# Varying a minibinder against a DUF4275 domain-containing protein

The target is a DUF4275 domain-containing protein from Weeksellaceae.

Target sequence: MLINSENGVIDLETFTTRLYKGMKFDQLKQTDFYKKMYHNMWDVKTGYFWYYFKSIEIAGYQVSFSLCFFGDHLDIIHMSTWEKTDAKDWNDWTEEKEMRVFHRNNTFLTRILEMPPTQKKKIPYPSCTFKFPWGNIWSVYDPRSASSLMGINFNEEEKNK

Starting binder sequence: SRKITVGDLSMDEFKPFLRRLVVLYEKIAGTSPETLRELIEKFKSDPKFAAAFKKMIREDLGPFAEAFIDWLKSQ

Predicted starting complex, target first:
């Protein structure tokens, strides 16, 4: 897998598939990634649809993708690394386990981007950010939602606000 | 149709709902909780908050609304 540092496009080389903001759902459905790795969907009933995928191996890590569509366009790309000893559900969850996910996510990003984080924060919550001219790739532990995840933010959508 | 419970969700499926609950909490309280536990404790200890929160959950979480209300009550 390669994240293009010039535009933030995710290249899933093993599946000959690219993920990018605004990708149409019909395009995703035609990919080997969707056909082989699609696992489940959540219809939020507010115009948003979350698609969950089986983990794939990237740079020695198991990585799960969560793709959110608004209508028929890819809106949100989230990722997290996964290990068998991670919490399976809420009853198995602990902050210690979630912090291990956060730290593993940071190591993963450092490895695939071949650079240290541009910024690290502890306040209000632990986060790492990798800044690029087009946006940033971020990793966070958010105790309000018991979540560690990685995502991609694009600057172009904020220029006109 | 089948009753949905939170036990049917993996952790990766569950976390997006928790993030949504934080948004709903902020809309009612005007501030963010510091932790998920604080959100749960507010729901259990403040009947006026709980009533407003349940109403927003029913409006916003679609078919999963009752599953999460039941989960909050069970915590």
């Amino acid at each position: 897998m390669l994240i293009n540092s010039e535009n933030g496009v995710i290249d899933l080389e093993t599946f000959t598939t690219r993920l990018y903001k605004g990708m149409k759902f019909d395009q995703l459905k035609q990919t080997d990634f969707y056909k082989k790795m699609y696992h489940n969907m959540w219809d939020v009933k507010t115009g948003y649809f979350w698609y969950y995928f089986k983990s794939i191996e990237i740079a020695g890590y198991q990585v799960s993708f969560s793709l959110c569509f608004f209508g028929d366009h890819l809106d949100i790309i989230h990722m997290s690394t996964w290990e068998k000893t991670d919490a399976k559900d809420w009853n198995d969850w602990t902050e210690e386990k979630e912090m291990r996910v956060f730290h593993r996510n940071n190591t993963f990003l450092t490895r695939i981007l071949e650079m240290p984080p541009t910024q690290k924060k502890k306040i209000p919550y632990p986060s790492c950010t990798f800044k690029f001219p087009w946006g940033n790739i971020w990793s966070v532990y958010d105790p309000r939602s018991a979540s560690s995840l990685m995502g991609i933010n694009f600057n172009e959508e904020e220029k006109n606000k | 149709s089948r009753k949905i419970t939170v036990g049917d969700l993996s952790m990766d499926e569950f976390k997006p709902f928790l993030r949504r609950l934080v948004v709903l909490y902020e809309k009612i309280a005007g501030t963010s909780p510091e932790t998920l536990r604080e959100l749960i404790e507010k729901f259990k200890s403040d009947p006026k908050f709980a009533a407003a929160f349940k109403k927003m959950i029913r409006e916003d979480l679609g078919p999963f609304a009752e599953a999460f209300i039941d989960w909050l009550k069970s915590q």

All structures and binding changes here come from computation, not experiment.

## 1. K15E

The starting binder is the first template. Its K15, in helix 1, forms a salt bridge with target E98 and rests against target S147. Predicted binding verdict for K15E in the binder: worsened.

The glutamate still meets S147, but it puts a negative charge near E98, and binder R19 loses its hydrogen bond to S147. Exchanging attraction for repulsion probably accounts for the decline. The template keeps K15.

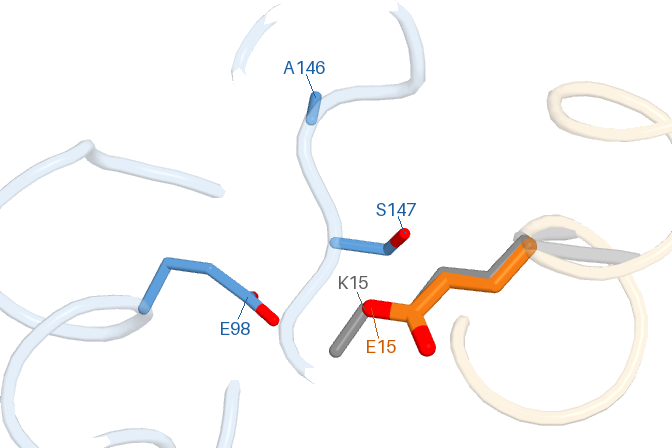
K15E near target E98, A146 and S147, with the old binder laid onto the new pose, the old side chain gray, the new one orange and target residues blue. Each close-up shows one of several predicted models, with close polar atoms joined by dashes; the text counts only contacts that most of the models share.

## 2. V22W

Farther along helix 1, binder V22 nestles against target R144 and S145. Here is the call for V22W: predicted binding is sharply down.

This mutant cannot be placed reliably on the target, so its contacts are unknown. Tryptophan is much larger than valine, and a plausible reading is that the site lacks room for it. The mutation is dropped.

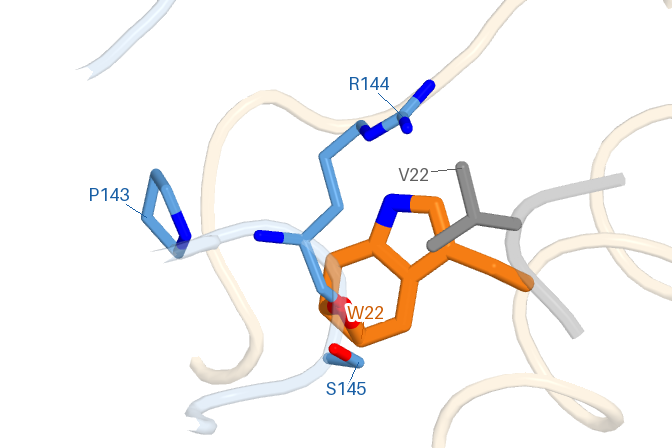
V22W with target P143, R144 and S145.

## 3. L36R

Binder L36, in helix 2, lies against target W90 and shares a backbone-to-backbone hydrogen bond with target P143. With L36R, the binder is predicted to be far poorer than the template.

No dependable bound arrangement emerges. Arginine could in principle make the same backbone bond, so suspicion falls on its long, charged side chain, an awkward substitute for a hydrophobic leucine against the tryptophan ring. L36 stays.

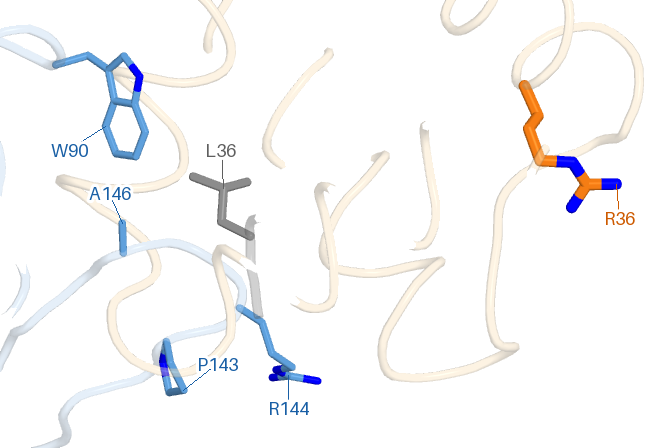
The L36R mutant laid onto the template's pose, with target W90, P143, R144 and A146.

## 4. R19V

In helix 1, binder R19 contacts target S145 and L149 and hydrogen-bonds to target S147. Computed binding verdict for R19V: steady.

The shorter valine retains only the packing with S145. Arginine's extra contacts apparently bring little net benefit, perhaps because holding a long, flexible side chain in place carries its own cost. With no clear gain, the template keeps R19.

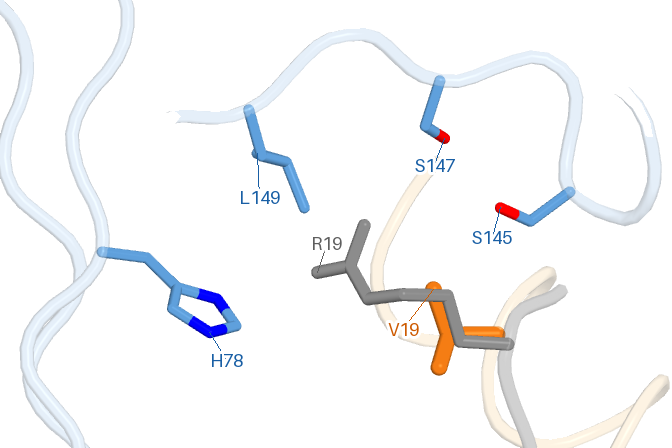
R19V with target H78, S145, S147 and L149.

## 5. T35E

Binder T35 sits in the loop before helix 2 and only grazes target P143 and R144. The call for T35E: expected binding is down by a wide margin.

A glutamate near an arginine might suggest a salt bridge, but the mutant yields no trustworthy complex. Threonine's faint contacts do not explain so large a loss, though the loop may need a compact residue to hold its shape. The template is unchanged.

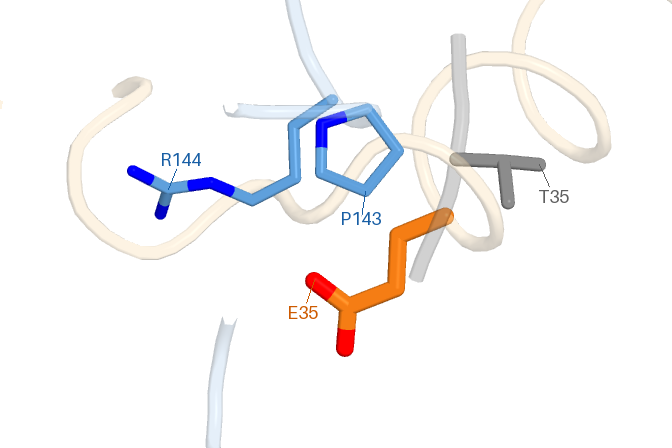
The T35E mutant overlaid on the template's pose, with target P143 and R144.

## 6. V22D

This mutation puts aspartate in place of the helix 1 valine that leans on target R144 and S145. V22D in the binder: likely a much poorer binder than the template, according to the prediction.

Where the mutant would sit is uncertain. Aspartate is close to valine in size, so bulk alone seems not to govern this position. Burying a charge is costly and aspartate is a poor helix former, either of which could outweigh any attraction to R144. V22 is retained.

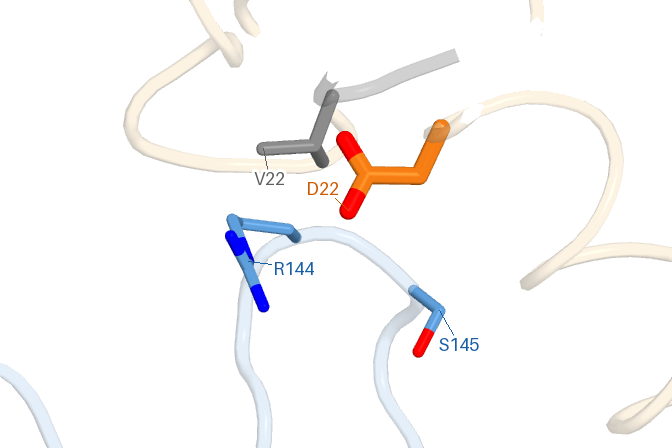
V22D with target R144 and S145.

## 7. R20H

Binder R20, in helix 1, makes no lasting contact with the target. Here is the call for R20H: modelled binding is up.

The histidine settles against target W42, which binder F17 and F64 also contact. Its flat ring probably suits the tryptophan surface better than the mobile arginine does, extending an existing aromatic cluster. R20H is carried forward into the new template.

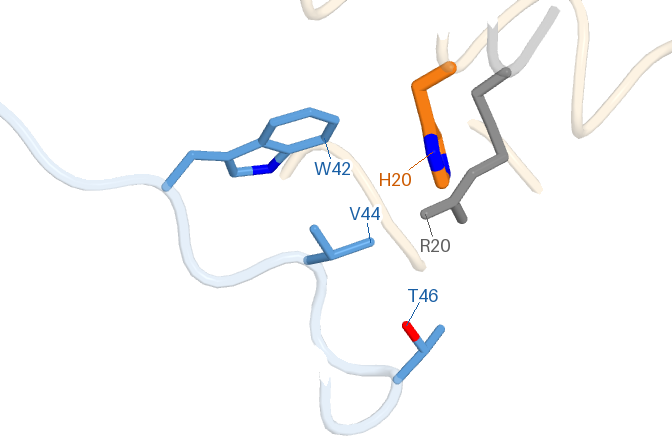
R20H with target W42, V44 and T46.

## 8. S32D

Binder S32, in the loop after helix 1, hydrogen-bonds to target R144. The prediction sets S32D far below the template as a binder.

The mutant has no well-defined position on the target, so the cause is open. Serine's small hydroxyl may offer a geometry that a carboxylate cannot copy. R144 also has a salt bridge with binder E26 already, so another acid may add little. S32 remains.

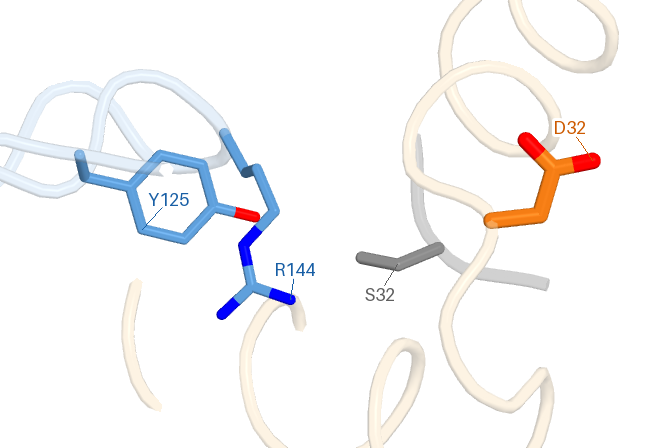
The S32D mutant superimposed on the template's pose, with target Y125 and R144.

## 9. M11E

Binder M11, in helix 1, lies along target loop residues A87, K88, D89 and W93, and its backbone hydrogen-bonds to that of K88. Predicted binding verdict for M11E: greatly worsened.

Those contacts give way to a negative charge close to target D86 and E98. Binder L18 gains contact with target W90, while binder Q75 loses its hydrogen bond there. Lost packing and repulsion from an acidic patch are the likely causes. The template keeps methionine.

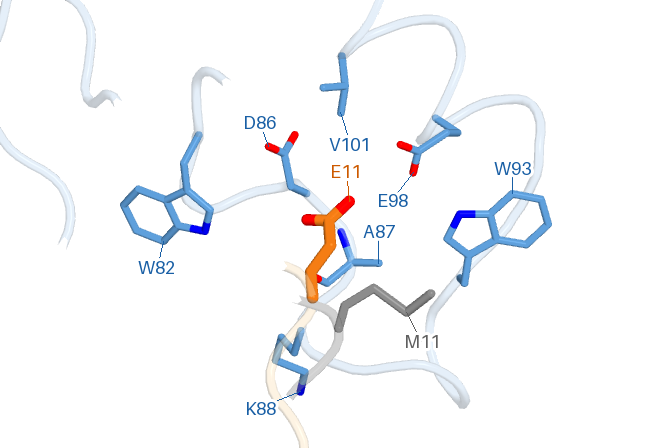
M11E with target residues including D86, A87, K88, W93 and E98.

## 10. F17Q

The ring of binder F17, in helix 1, presses against target W42. The call for F17Q: computed binding is down.

Glutamine contacts target W42 and W50 and hydrogen-bonds to target Y52, and the binder shifts. Binder D8, L9 and K15 gain contacts with target N40, Y52 and W90, respectively, while binder P16 loses its packing with Y52 and binder R19 its interactions with target S145 and S147. The new contacts apparently do not repay the loss of the aromatic ring and the original seating. F17 stays.

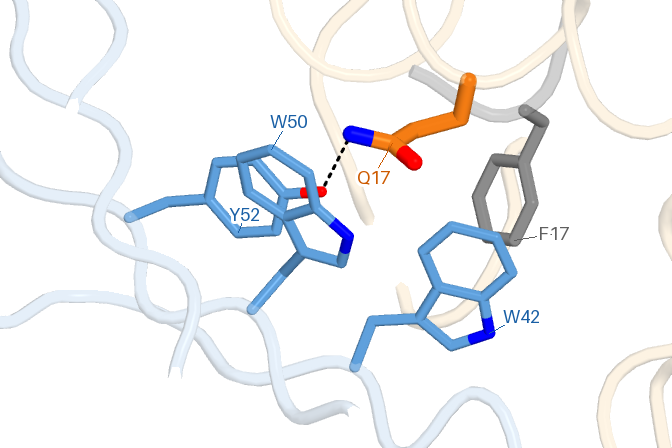
F17Q with target W42, W50 and Y52.

## 11. E34K

Binder E34, in the loop before helix 2, brushes target P143 and R144. With E34K, the binder is expected to be on par with the template.

Lysine likewise only skims those residues, along with target Y125. Tolerance of a charge reversal suggests that this side chain is peripheral, unlike those of its binder neighbors S32 and T35. The mutation is not adopted.

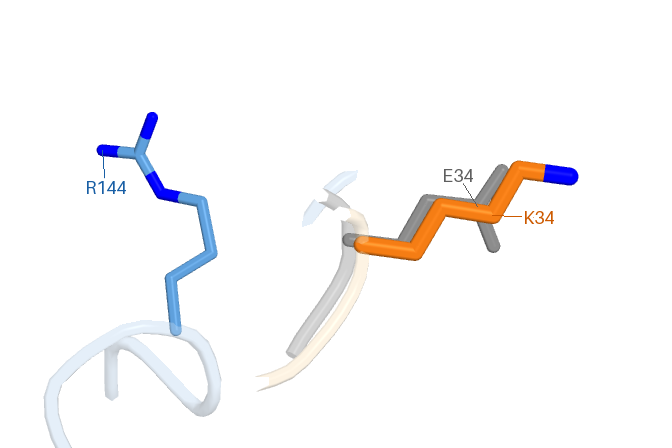
E34K with target R144.

## 12. T35Y

Tyrosine now replaces the binder's loop threonine, which lightly touches target P143 and R144. T35Y in the binder: predicted to bind far more weakly than the template.

No credible binding mode is available to inspect. An acid and an aromatic both fare badly here, which points toward a need for threonine's small size or its influence on the loop's shape, though the contacts cannot confirm this. T35 is kept.

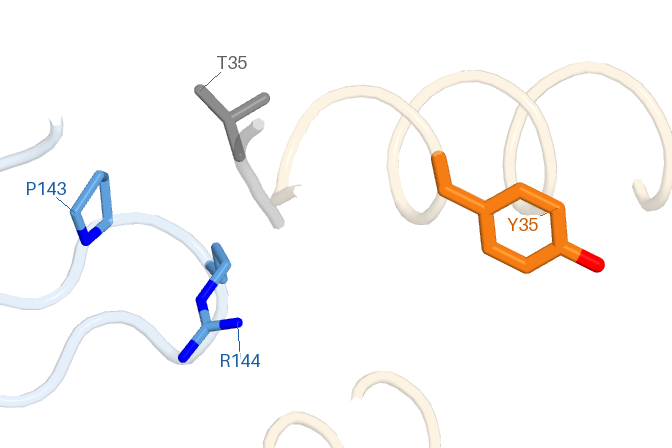
The T35Y mutant laid onto the template's pose, with target P143 and R144.

## 13. R19H

Binder R19 reaches from helix 1 to target S145 and L149 and hydrogen-bonds to target S147. Modelled binding verdict for R19H: worsened.

Histidine makes only glancing contact with target D142, R144 and S145. Binder F14 comes away from target W90, although binder D12 gains packing with target S64, and binder L36 gains contacts with target R144 and A146. Valine also lacks the S147 bond without a clear penalty, so the likelier trouble is the lost packing at S145 or W90. The template retains R19.

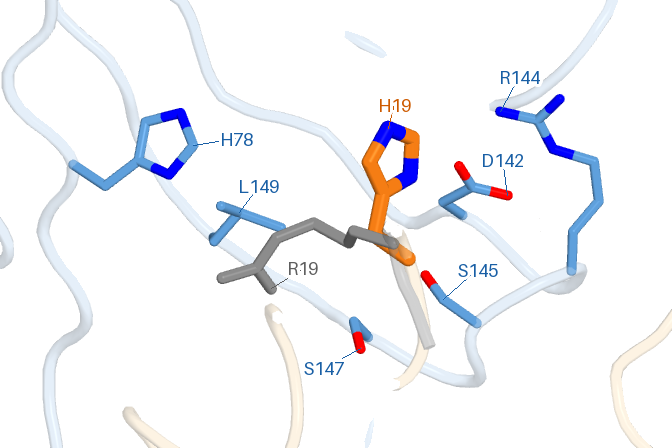
R19H with target residues including D142, R144, S145, S147 and L149.

## 14. V22I

Isoleucine adds a single carbon to binder V22, the helix 1 residue tucked against target R144 and S145. Here is the call for V22I: predicted binding is down.

The same target residues are contacted, so the partners alone do not explain the loss. It is milder than with tryptophan or aspartate, consistent with a snug site that prefers a small nonpolar side chain. Valine stays.

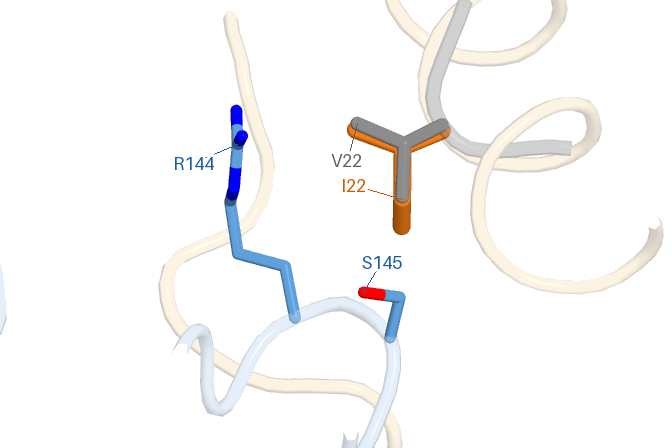
V22I with target R144 and S145.

## 15. P16S

Binder P16, in helix 1, rests on target Y52. With P16S, the binder is predicted to be better than the template.

Serine preserves the packing against Y52 and adds a hydrogen bond to it, which probably contributes to the gain. Replacing proline also restores a backbone NH group and may relax the helix, and this mutant cannot separate the two effects. P16S joins R20H in the template.

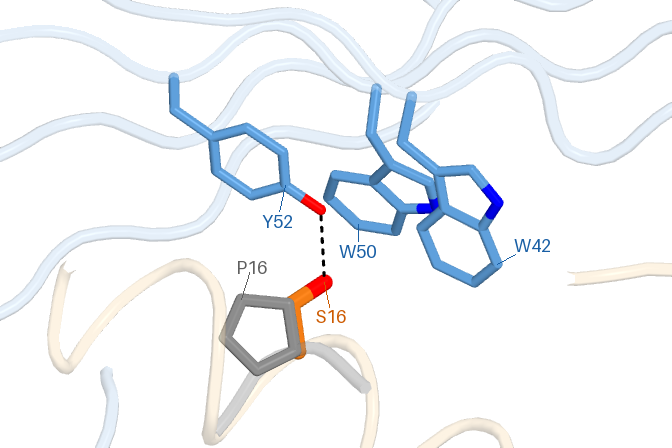
P16S with target W42, W50 and Y52.

## 16. E59N

Binder E59, in helix 3, has only marginal contact with target K45. Predicted binding verdict for E59N: steady.

Asparagine is just as loosely engaged with K45, and binder E13 loses a hydrogen bond to target H39. Neither that bond nor the charge at position 59 appears to matter much, so the template stays as it is.

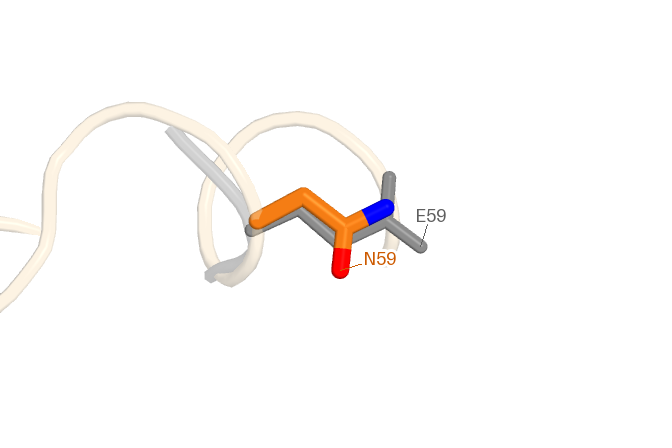
E59N, with no target residue near enough to be drawn.

## What the target wants from a binder

The best design overall carries P16S and R20H. It is predicted to bind far better than the start, and its interface is modelled with confidence.

Final binder sequence: SRKITVGDLSMDEFKSFLRHLVVLYEKIAGTSPETLRELIEKFKSDPKFAAAFKKMIREDLGPFAEAFIDWLKSQ

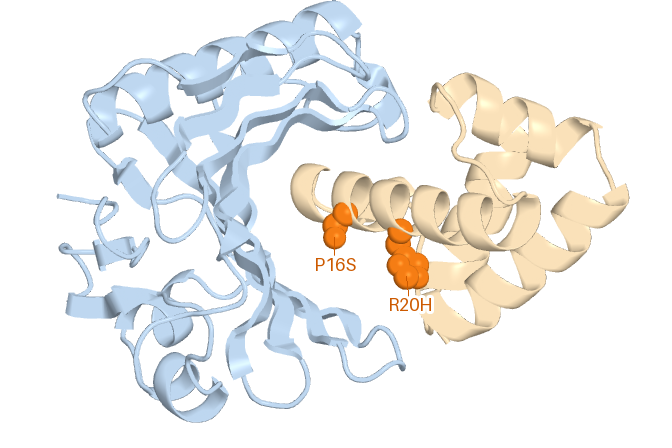
The whole final complex, with the target pale blue, the binder pale orange and the side chains that differ from the start as orange spheres.

The predictions favor an interface carried mainly by binder helix 1. They prefer nonpolar M11 against the target loop around K88, positive K15 opposite target E98, and small, nonpolar V22 beside target R144 and S145. They also favor aromatic rings at binder positions 17 and 20 against target W42, and a small hydrogen-bonding residue at position 16 for target Y52. Beyond that helix, the binder does best with compact S32 and T35 in its loop and hydrophobic L36 on target W90.

Binder positions 34 and 59 tolerate the mutations tried, and position 19 accepts valine but not histidine. The predictions argue against acids at binder positions 11 and 15, added bulk at 22 or 35, glutamine at 17 and arginine at 36. They also disfavor acids at 22, 32 and 35, where fit seems to matter more than complementing the charge of target R144.